# Substitutions in a minibinder against a Bacillales disulfide oxidoreductase

The binder covered a surface of the target, a disulfide oxidoreductase from Bacillales, made of helical segments and the loops leading into them. This surface mixed nonpolar side chains, including tryptophan, proline and leucine, with charged glutamate, arginine and lysine. The 67-residue minibinder met it mainly through side chains on four β-strands.

Target sequence: MTVDIKVFGTEQLCASCVNLPSAKETAEWLEAALSRKYGSDSIRIVYSDFQQPQTDDDKSWANRIIEEDLWYPLVVISGEIVGEGNPKLKDIYEKLESMGVQPIASTAEAE

Starting binder sequence: SDYNFVVLYDGRRYWIYIDEYGILELWYKKNGRFVVIERKLSKSEVRRAVSLLENGRVGEFMEWLRQ

In silico complex, binder last:
């Protein structure tokens, strides 16, 4: 089973955010960290620019981000927000594991 | 009990994660790919790492970690 992890953001930078990673870079980091922990076959990162949504579901999330003034990067798994702004890995881990995704053995020993 | 930090140090961005068991992961991009350095920390080392990072003492944290 492969779980989709949607990361919503935009490429528009703000002056006060110059030292923060972009939403796209956050998605890249999450892909690396989650693939290392759970295996690349267990998860799939899907980046969506909420100013250019591609699917009806993405359009609904884009509208919600704008109307509710949600913080991005917004991380969504199975229709649930698990991260908003600066996502915490623990919240993502807990959601994935509640869905039956299990860490691969010996990630610390694989080096 | 988990900690997440994103810092800029010497022109490079680092993602730092410290789990509840004291495992520290230091992530950065090298040649377009994310790499990770992993270190097991004692409880006192976790407290020191978190204190340095929370107070913006990133250079001190990096120098300490290299020991």
């Amino acid at each position: 089973m492969t779980v989709d992890i949607k990361v919503f953001g935009t490429e528009q930078l703000c002056a006060s955010c110059v030292n923060l990673p972009s939403a796209k870079e956050t998605a890249e980091w999450l892909e690396a960290a989650l693939s290392r922990k759970y295996g690349s076959d267990s998860i799939r990162i899907v980046y969506s620019d909420f100013q250019q949504p591609q699917t009806d579901d993405d359009k609904s999330w884009a509208n919600r981000i704008i109307e509710e003034d949600l913080w991005y990067p917004l991380v969504v798994i199975s229709g649930e927000i698990v991260g908003e702004g600066n996502p915490k890995l623990k919240d993502i881990y807990e959601k994935l594991e509640s869905m039956g995704v299990q860490p691969i053995a010996s990630t610390a020993e694989a080096e | 009990s988990d900690y997440n930090f994103v810092v800029l140090y010497d022109g490079r961005r680092y993602w730092i994660y410290i789990d509840e068991y004291g495992i520290l992961e230091l992530w950065y991009k090298k040649n377009g790919r994310f790499v990770v350095i992993e270190r097991k920390l004692s409880k006192s080392e976790v407290r020191r790492a978190v204190s340095l990072l929370e107070n913006g003492r990133v250079g001190e944290f990096m120098e300490w970690l290299r020991q």

All structures were predicted, effects on binding were computed from a model's assessment of the interface, and nothing was measured. Each design was built on the best sequence up to that point, called the parent sequence, and compared with it.

## Design 1: R13K/E20F

Predicted affinity was far lower with R13K/E20F. On strand 2, binder Arg13 had lain against target Leu20 and Pro21 and formed a salt bridge with target Glu25. Lysine kept these contacts, but its hydrogen bond went to the backbone of target Leu20 instead of Asn19. Binder Glu20, in a loop, had grazed target Lys90, whereas phenylalanine found no lasting partner. These modest changes did not explain so large a drop.

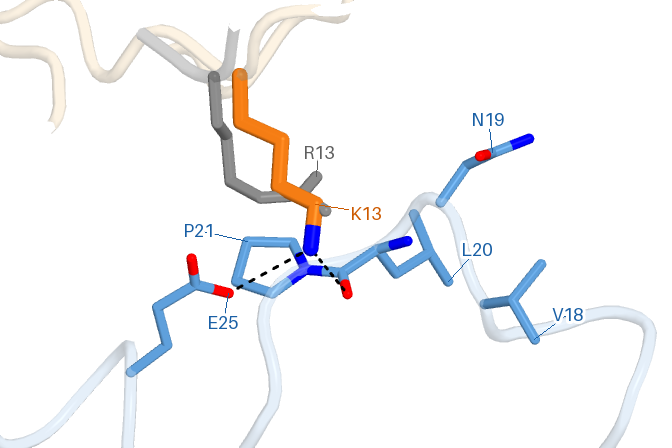
R13K, with the old side chain in gray, the new one in orange, and target Val18, Asn19, Leu20, Pro21 and Glu25 in blue. Here and below, any dashes link polar atoms that lie close in one sampled model; only those that persist from model to model count as bonds in the text.

## Design 2: R13K/F34A

R13K/F34A was expected to hurt binding severely. The complex could not be modelled reliably, so its contacts were unknown. In the parent sequence, Phe34 on strand 4 had covered target Glu28, Trp29 and Ala32, a stretch of helix that alanine was probably too small to fill. R13K had also appeared in design 1 and may have shared the blame.

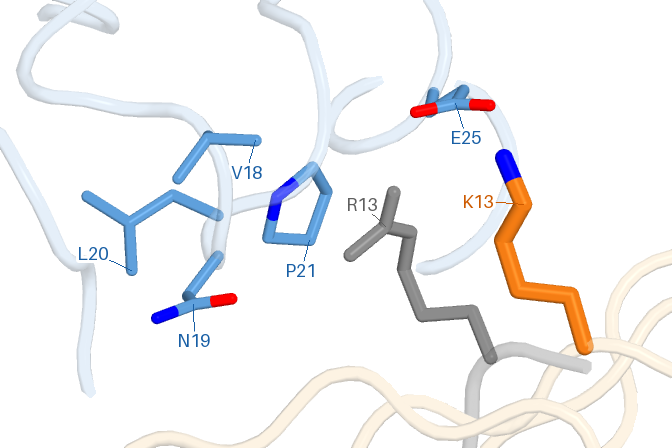
R13K beside target Val18, Asn19, Leu20, Pro21 and Glu25.

## Design 3: L8H/E38M

The pair L8H/E38M lowered predicted affinity. Binder Glu38, on strand 4, had formed a salt bridge with target Arg36. Methionine still touched the arginine but offered no opposite charge, and the bridge from binder Glu25 to that arginine also disappeared. On strand 1, histidine lost the faint contact of binder Leu8 with target Asn19. Lost charge pairing was a plausible cause, though neither substitution was tried alone.

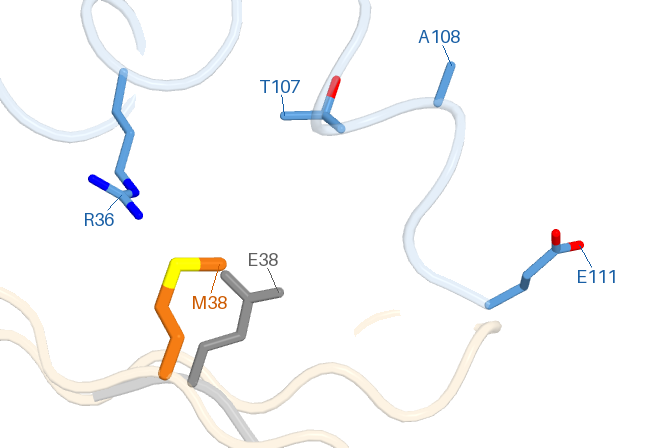
E38M with target Arg36, Thr107, Ala108 and Glu111.

## Design 4: V6N/W15F

With V6N/W15F, predicted affinity was higher. On strand 1, asparagine retained the contact of binder Val6 with target Pro21 and added a hydrogen bond to target Asn86. On strand 2, phenylalanine met target Pro21, Glu25 and Trp29, as tryptophan had, and also reached Thr26. The smaller ring may have fitted more closely against the helix, although the new hydrogen bond could also have contributed. This design became the parent sequence.

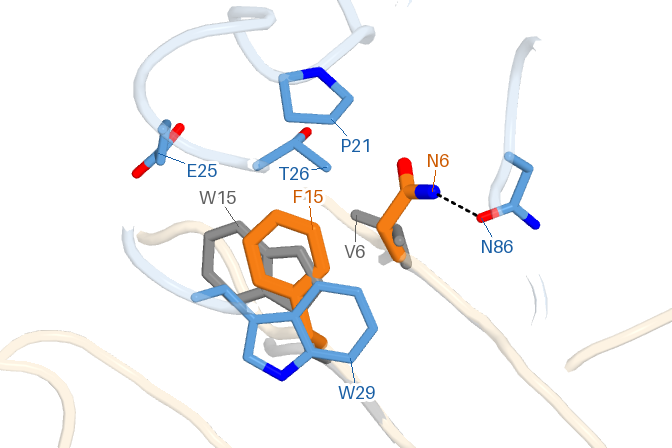
W15F and V6N among target Pro21, Glu25, Thr26, Trp29 and Asn86.

## Design 5: E20W/K29Y

E20W/K29Y brought a large fall in predicted affinity. In the current parent, binder Glu20 had formed a salt bridge with target Lys90, and binder Lys29, on strand 3, had paired with target Glu28. The tryptophan made no persistent contact, and the tyrosine only brushed Glu28. Charge pairs had apparently been traded for rings with little to rest against.

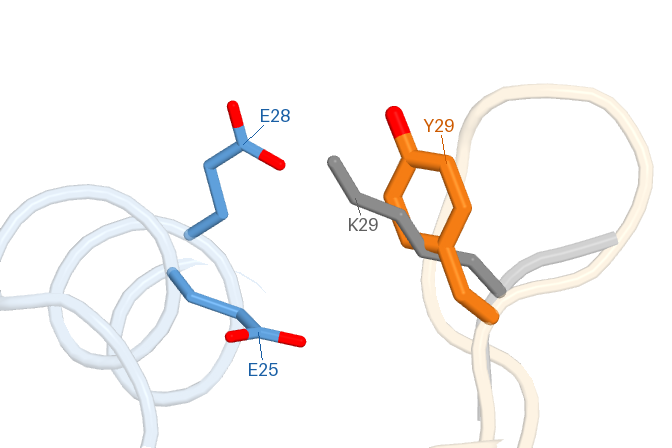
K29Y near target Glu25 and Glu28.

## Design 6: D2A/K29N

D2A/K29N was expected to hurt binding. Alanine at binder loop position 2 stayed against target Lys90, as aspartate had. Asparagine at position 29, shorter than lysine and uncharged, lost the salt bridge to target Glu28 and gained nothing in return. As in design 5, this suggested a role for a long, positive side chain there, although removing a negative charge beside Lys90 may also have mattered.

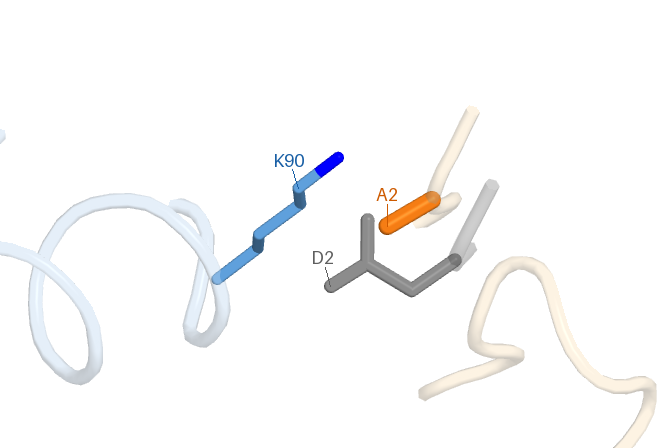
D2A next to target Lys90.

## Design 7: N4R/E25I

Predicted affinity dropped sharply for N4R/E25I, and the binder's placement was uncertain. On strand 1, binder Asn4 had touched target Lys88 and hydrogen-bonded to the backbone of Leu89. Arginine would have brought bulk and positive charge close to target Lys88 and Lys90. On strand 3, isoleucine could not replace the salt bridge from binder Glu25 to target Arg36. Either change could have unsettled the interface.

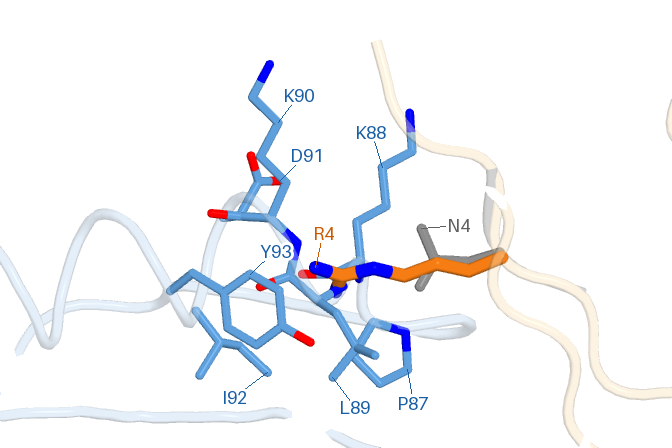
N4R laid onto the parent's pose, beside target residues Pro87 through Tyr93.

## Design 8: N4L/W27F

The N4L/W27F design had much lower predicted affinity. Leucine, whose side chain cannot form hydrogen bonds, gave up the contacts of binder Asn4 with target Lys88 and Leu89 and leaned on Trp29 instead. On strand 3, binder Trp27 had spanned target Trp29, Ala32, Ala33 and Arg36, but the smaller phenylalanine fell short of Arg36. The hydrogen bond from binder Asn6 to target Asn86 was lost as well.

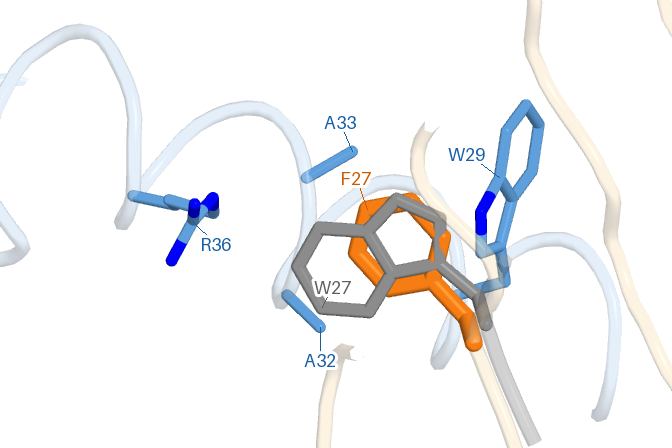
W27F against target Trp29, Ala32, Ala33 and Arg36.

## Design 9: Y17I/K29H

Y17I/K29H was expected to hurt considerably. Binder Tyr17, on strand 2, had rested on target Leu89 and Tyr93. Isoleucine kept Leu89 and reached target Trp29 but lost Tyr93. Histidine at position 29 left only a glancing contact with target Glu28 in place of the salt bridge. Binder Asn4 also shifted its hydrogen bond from target Leu89 to Pro87, and binder Asn6 lost its bond to Asn86, so the cost may have been spread widely.

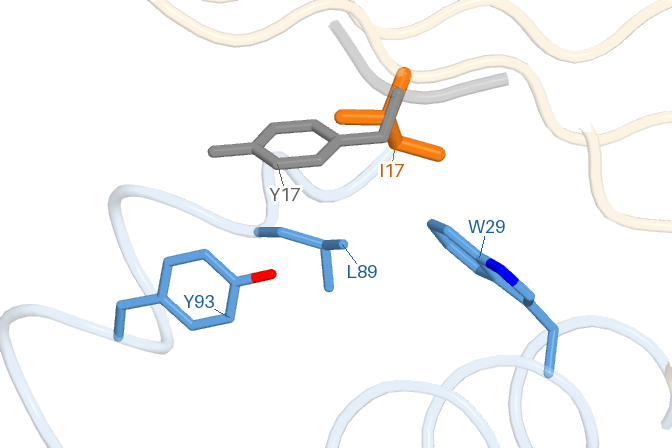
Y17I with target Trp29, Leu89 and Tyr93.

## Design 10: D2E/N4M

For D2E/N4M, predicted affinity was lower. Binder Glu2 stayed against target Lys90 and added a hydrogen bond to its backbone. Methionine at position 4 behaved like the earlier leucine, touching target Trp29 while giving up Lys88 and the Leu89 backbone. Binder Tyr17 also lost target Tyr93. Nonpolar contact at position 4 seemed a poor exchange for a hydrogen-bonding amide.

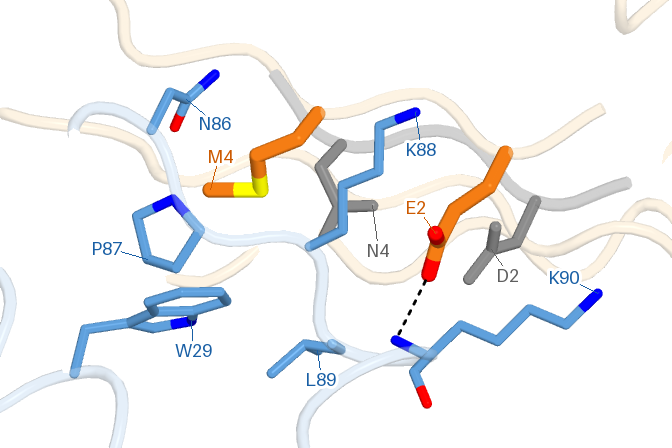
N4M and D2E with target Trp29 and residues Asn86 through Lys90.

## Design 11: D2S/W27K

A steep loss of predicted affinity followed D2S/W27K, and no dependable binding arrangement emerged. Lysine removed the broad ring that had covered target Trp29, Ala32, Ala33 and Arg36, and would have placed a positive charge near that arginine. This seemed a likelier cause than the change to serine beside target Lys90, but the design did not separate them.

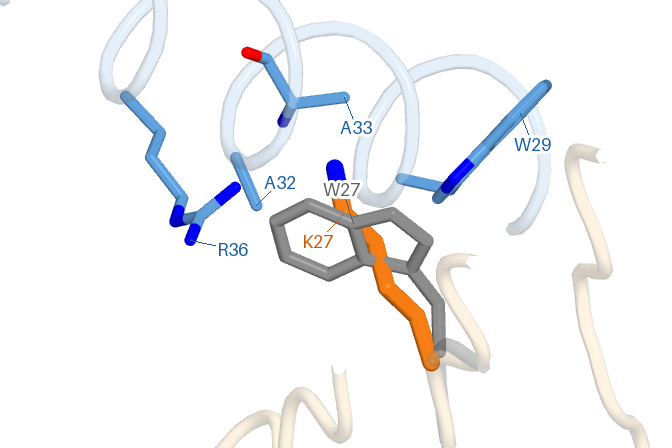
W27K superimposed on the parent's pose, with target Trp29, Ala32, Ala33 and Arg36.

## Design 12: D2T/R13F

D2T/R13F was expected to help binding. Threonine preserved the contact with target Lys90. Binder Arg13 had hydrogen-bonded to the backbone of target Asn19 and Leu20 and touched Leu20, Pro21 and Glu25. Phenylalanine gave up the hydrogen bonds and target Glu25 but lay along Asn19, Leu20 and Pro21. A flat, nonpolar ring plausibly suited the leucine and proline of this loop, though threonine's share was unknown. Both substitutions joined the parent sequence.

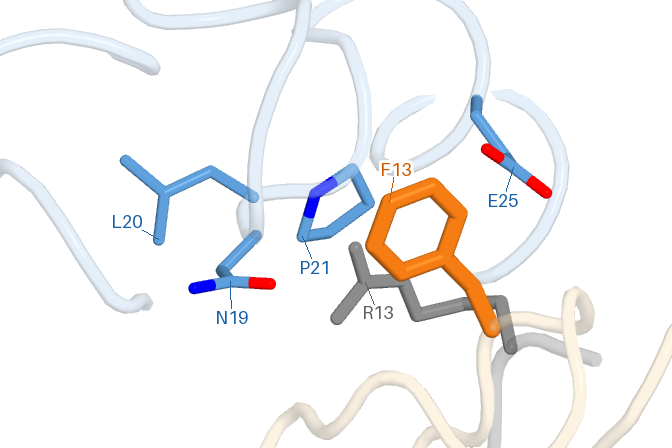
R13F alongside target Asn19, Leu20, Pro21 and Glu25.

## Design 13: K29S/F34L

Predicted affinity was much lower after K29S/F34L, with a model too uncertain to show new contacts. Serine lacked the length and charge that had paired binder Lys29 with target Glu28. Leucine remained hydrophobic but lacked the flat face that binder Phe34 had presented to target Glu25, Glu28 and Trp29. Both changes probably loosened the fit against the same helix.

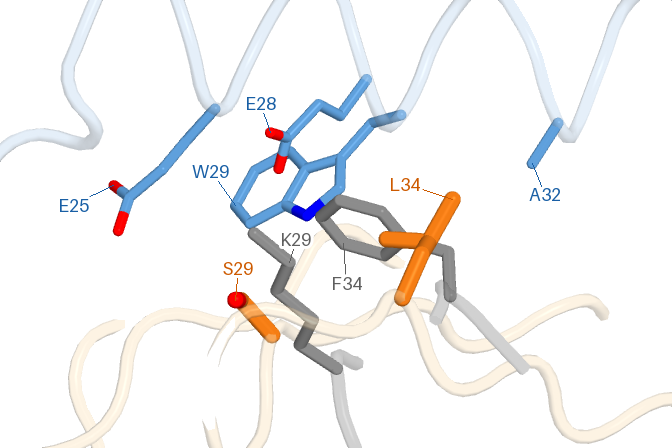
F34L and K29S near target Glu25, Glu28, Trp29 and Ala32.

## Design 14: F15L/E38H

F15L/E38H was expected to hurt greatly, and the binder could not be placed with confidence. Binder Phe15 had sat among target Pro21, Glu25, Thr26 and Trp29, a space leucine may have filled poorly. Histidine at position 38 removed a negative partner of target Arg36, as methionine had in design 3.

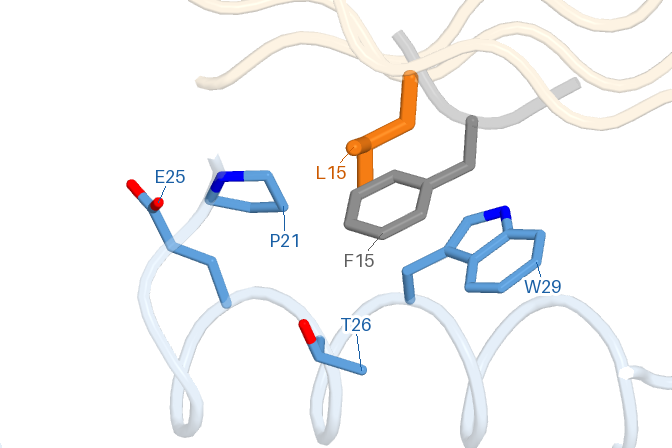
F15L among target Pro21, Glu25, Thr26 and Trp29.

## Design 15: N4D/F34I

N4D/F34I left predicted affinity far below that of the parent sequence. Without a trustworthy structure, only the old contacts offered clues. Aspartate resembles asparagine in shape but lacks the amide that can donate a hydrogen bond, which may have mattered at the target backbone around Leu89. At position 34, branched isoleucine probably could not reproduce the ring's contact with target Glu25, Glu28 and Trp29.

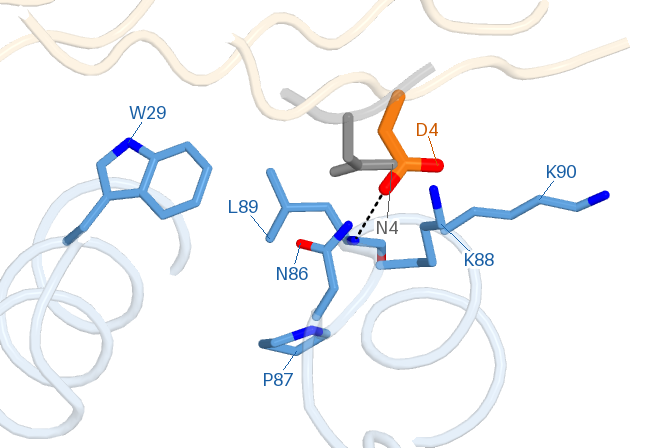
N4D beside target Trp29 and residues Asn86 through Lys90.

## Design 16: L8E/F15W

Predicted affinity fell with L8E/F15W. Binder Leu8 had rested against target Asn19, which glutamate scarcely reached. Restoring tryptophan at position 15 kept target Pro21, Glu25 and Trp29 but lost Thr26, and binder Asn6 no longer bonded to target Asn86. This agreed with design 4 in suggesting that phenylalanine fitted better, although a second substitution was present each time.

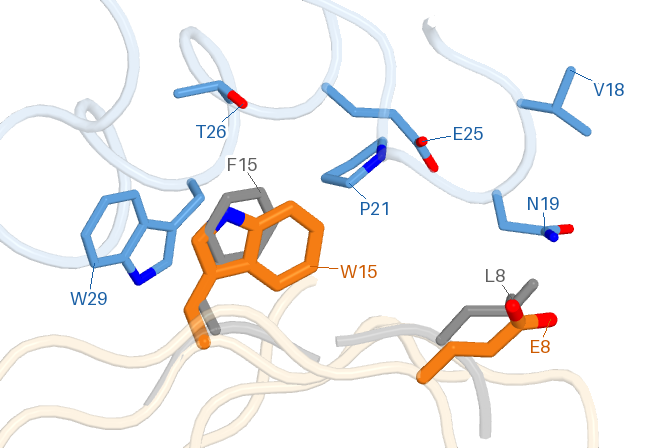
F15W and L8E with target Val18, Asn19, Pro21, Glu25, Thr26 and Trp29.

## Design 17: N4Q/N6V

The pair N4Q/N6V raised predicted affinity. Glutamine kept the contact with target Lys88 and the hydrogen bond to the Leu89 backbone, while adding a bond to the Pro87 backbone and contact with Trp29. Its extra methylene apparently let it reach the tryptophan, as leucine and methionine had, without sacrificing the amide. Position 6 returned to valine and still touched target Pro21. Both positions lost their hydrogen bonds to target Asn86, which therefore appeared dispensable. This design became the parent sequence.

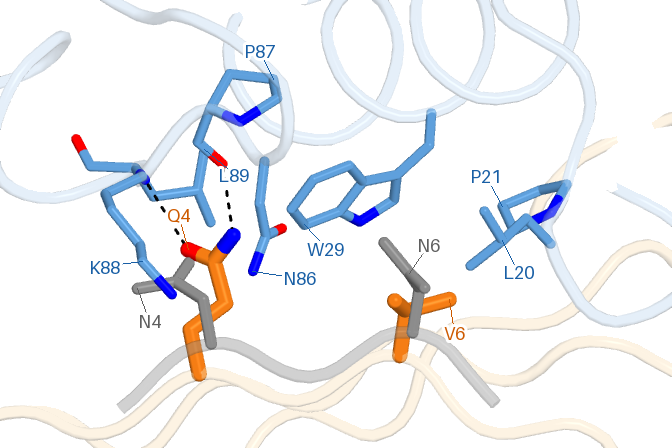
N4Q and N6V with target Leu20, Pro21, Trp29 and residues Asn86 through Leu89.

## Design 18: T2E/E25Y

T2E/E25Y left predicted affinity essentially unchanged. Glutamate at position 2 touched target Lys90, as threonine had. Tyrosine lost the salt bridge from binder Glu25 to target Arg36 and made no stable contact. That bridge may have been expendable while binder Glu38 remained, or the new negative charge near Lys90 may have compensated. The parent sequence was retained.

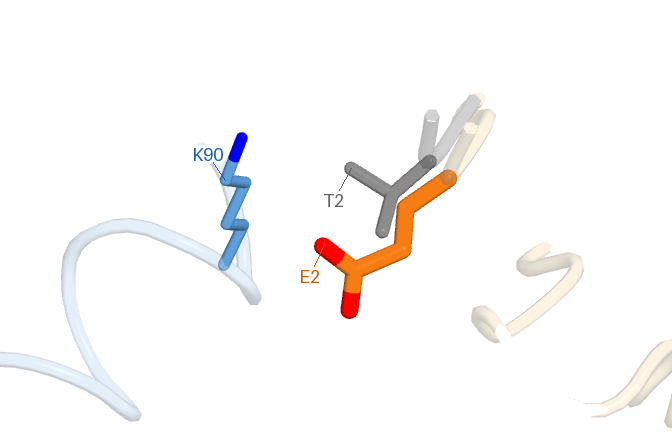
T2E beside target Lys90.

## The final sequence: D2T/N4Q/R13F/W15F

Design 17 was the best overall, with a confidently modelled interface and far higher predicted affinity than the start.

Final binder sequence: STYQFVVLYDGRFYFIYIDEYGILELWYKKNGRFVVIERKLSKSEVRRAVSLLENGRVGEFMEWLRQ

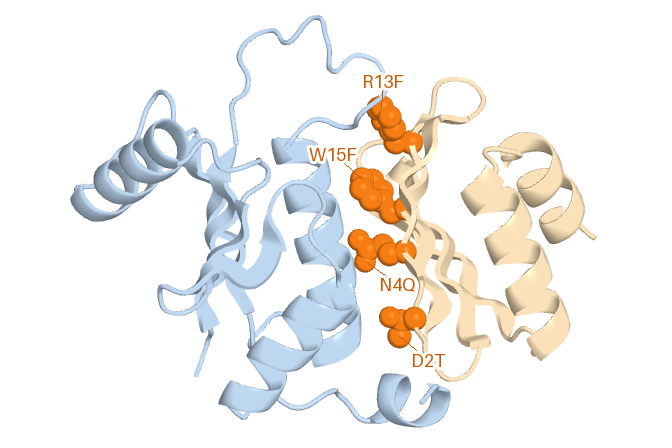
The final complex, with the target in pale blue, the binder in pale orange, and the D2T/N4Q/R13F/W15F side chains as orange spheres.

## What this target wants from a binder

Because substitutions came in pairs, preferences at single positions remained inferences. The predictions favored an aromatic binder face, with Phe15, Trp27 and Phe34 around target Trp29, Phe13 along the target loop from Asn19 to Pro21, and Tyr17 against target Leu89 and Tyr93. Ring size seemed to matter, with phenylalanine preferred at position 15 and tryptophan at 27.

At binder position 4, they favored a neutral amide, particularly glutamine, able to bond to the target backbone at Pro87 and Leu89. They also favored complementary charges, with binder Lys29 facing target Glu28 and binder Glu38 facing target Arg36. Binder positions 2 and 6, and possibly 25, appeared more tolerant.

The changes to avoid, according to the predictions, were replacing interface rings with aliphatic or charged side chains, putting a charged or purely nonpolar residue at position 4, and removing the charge at position 29 or 38.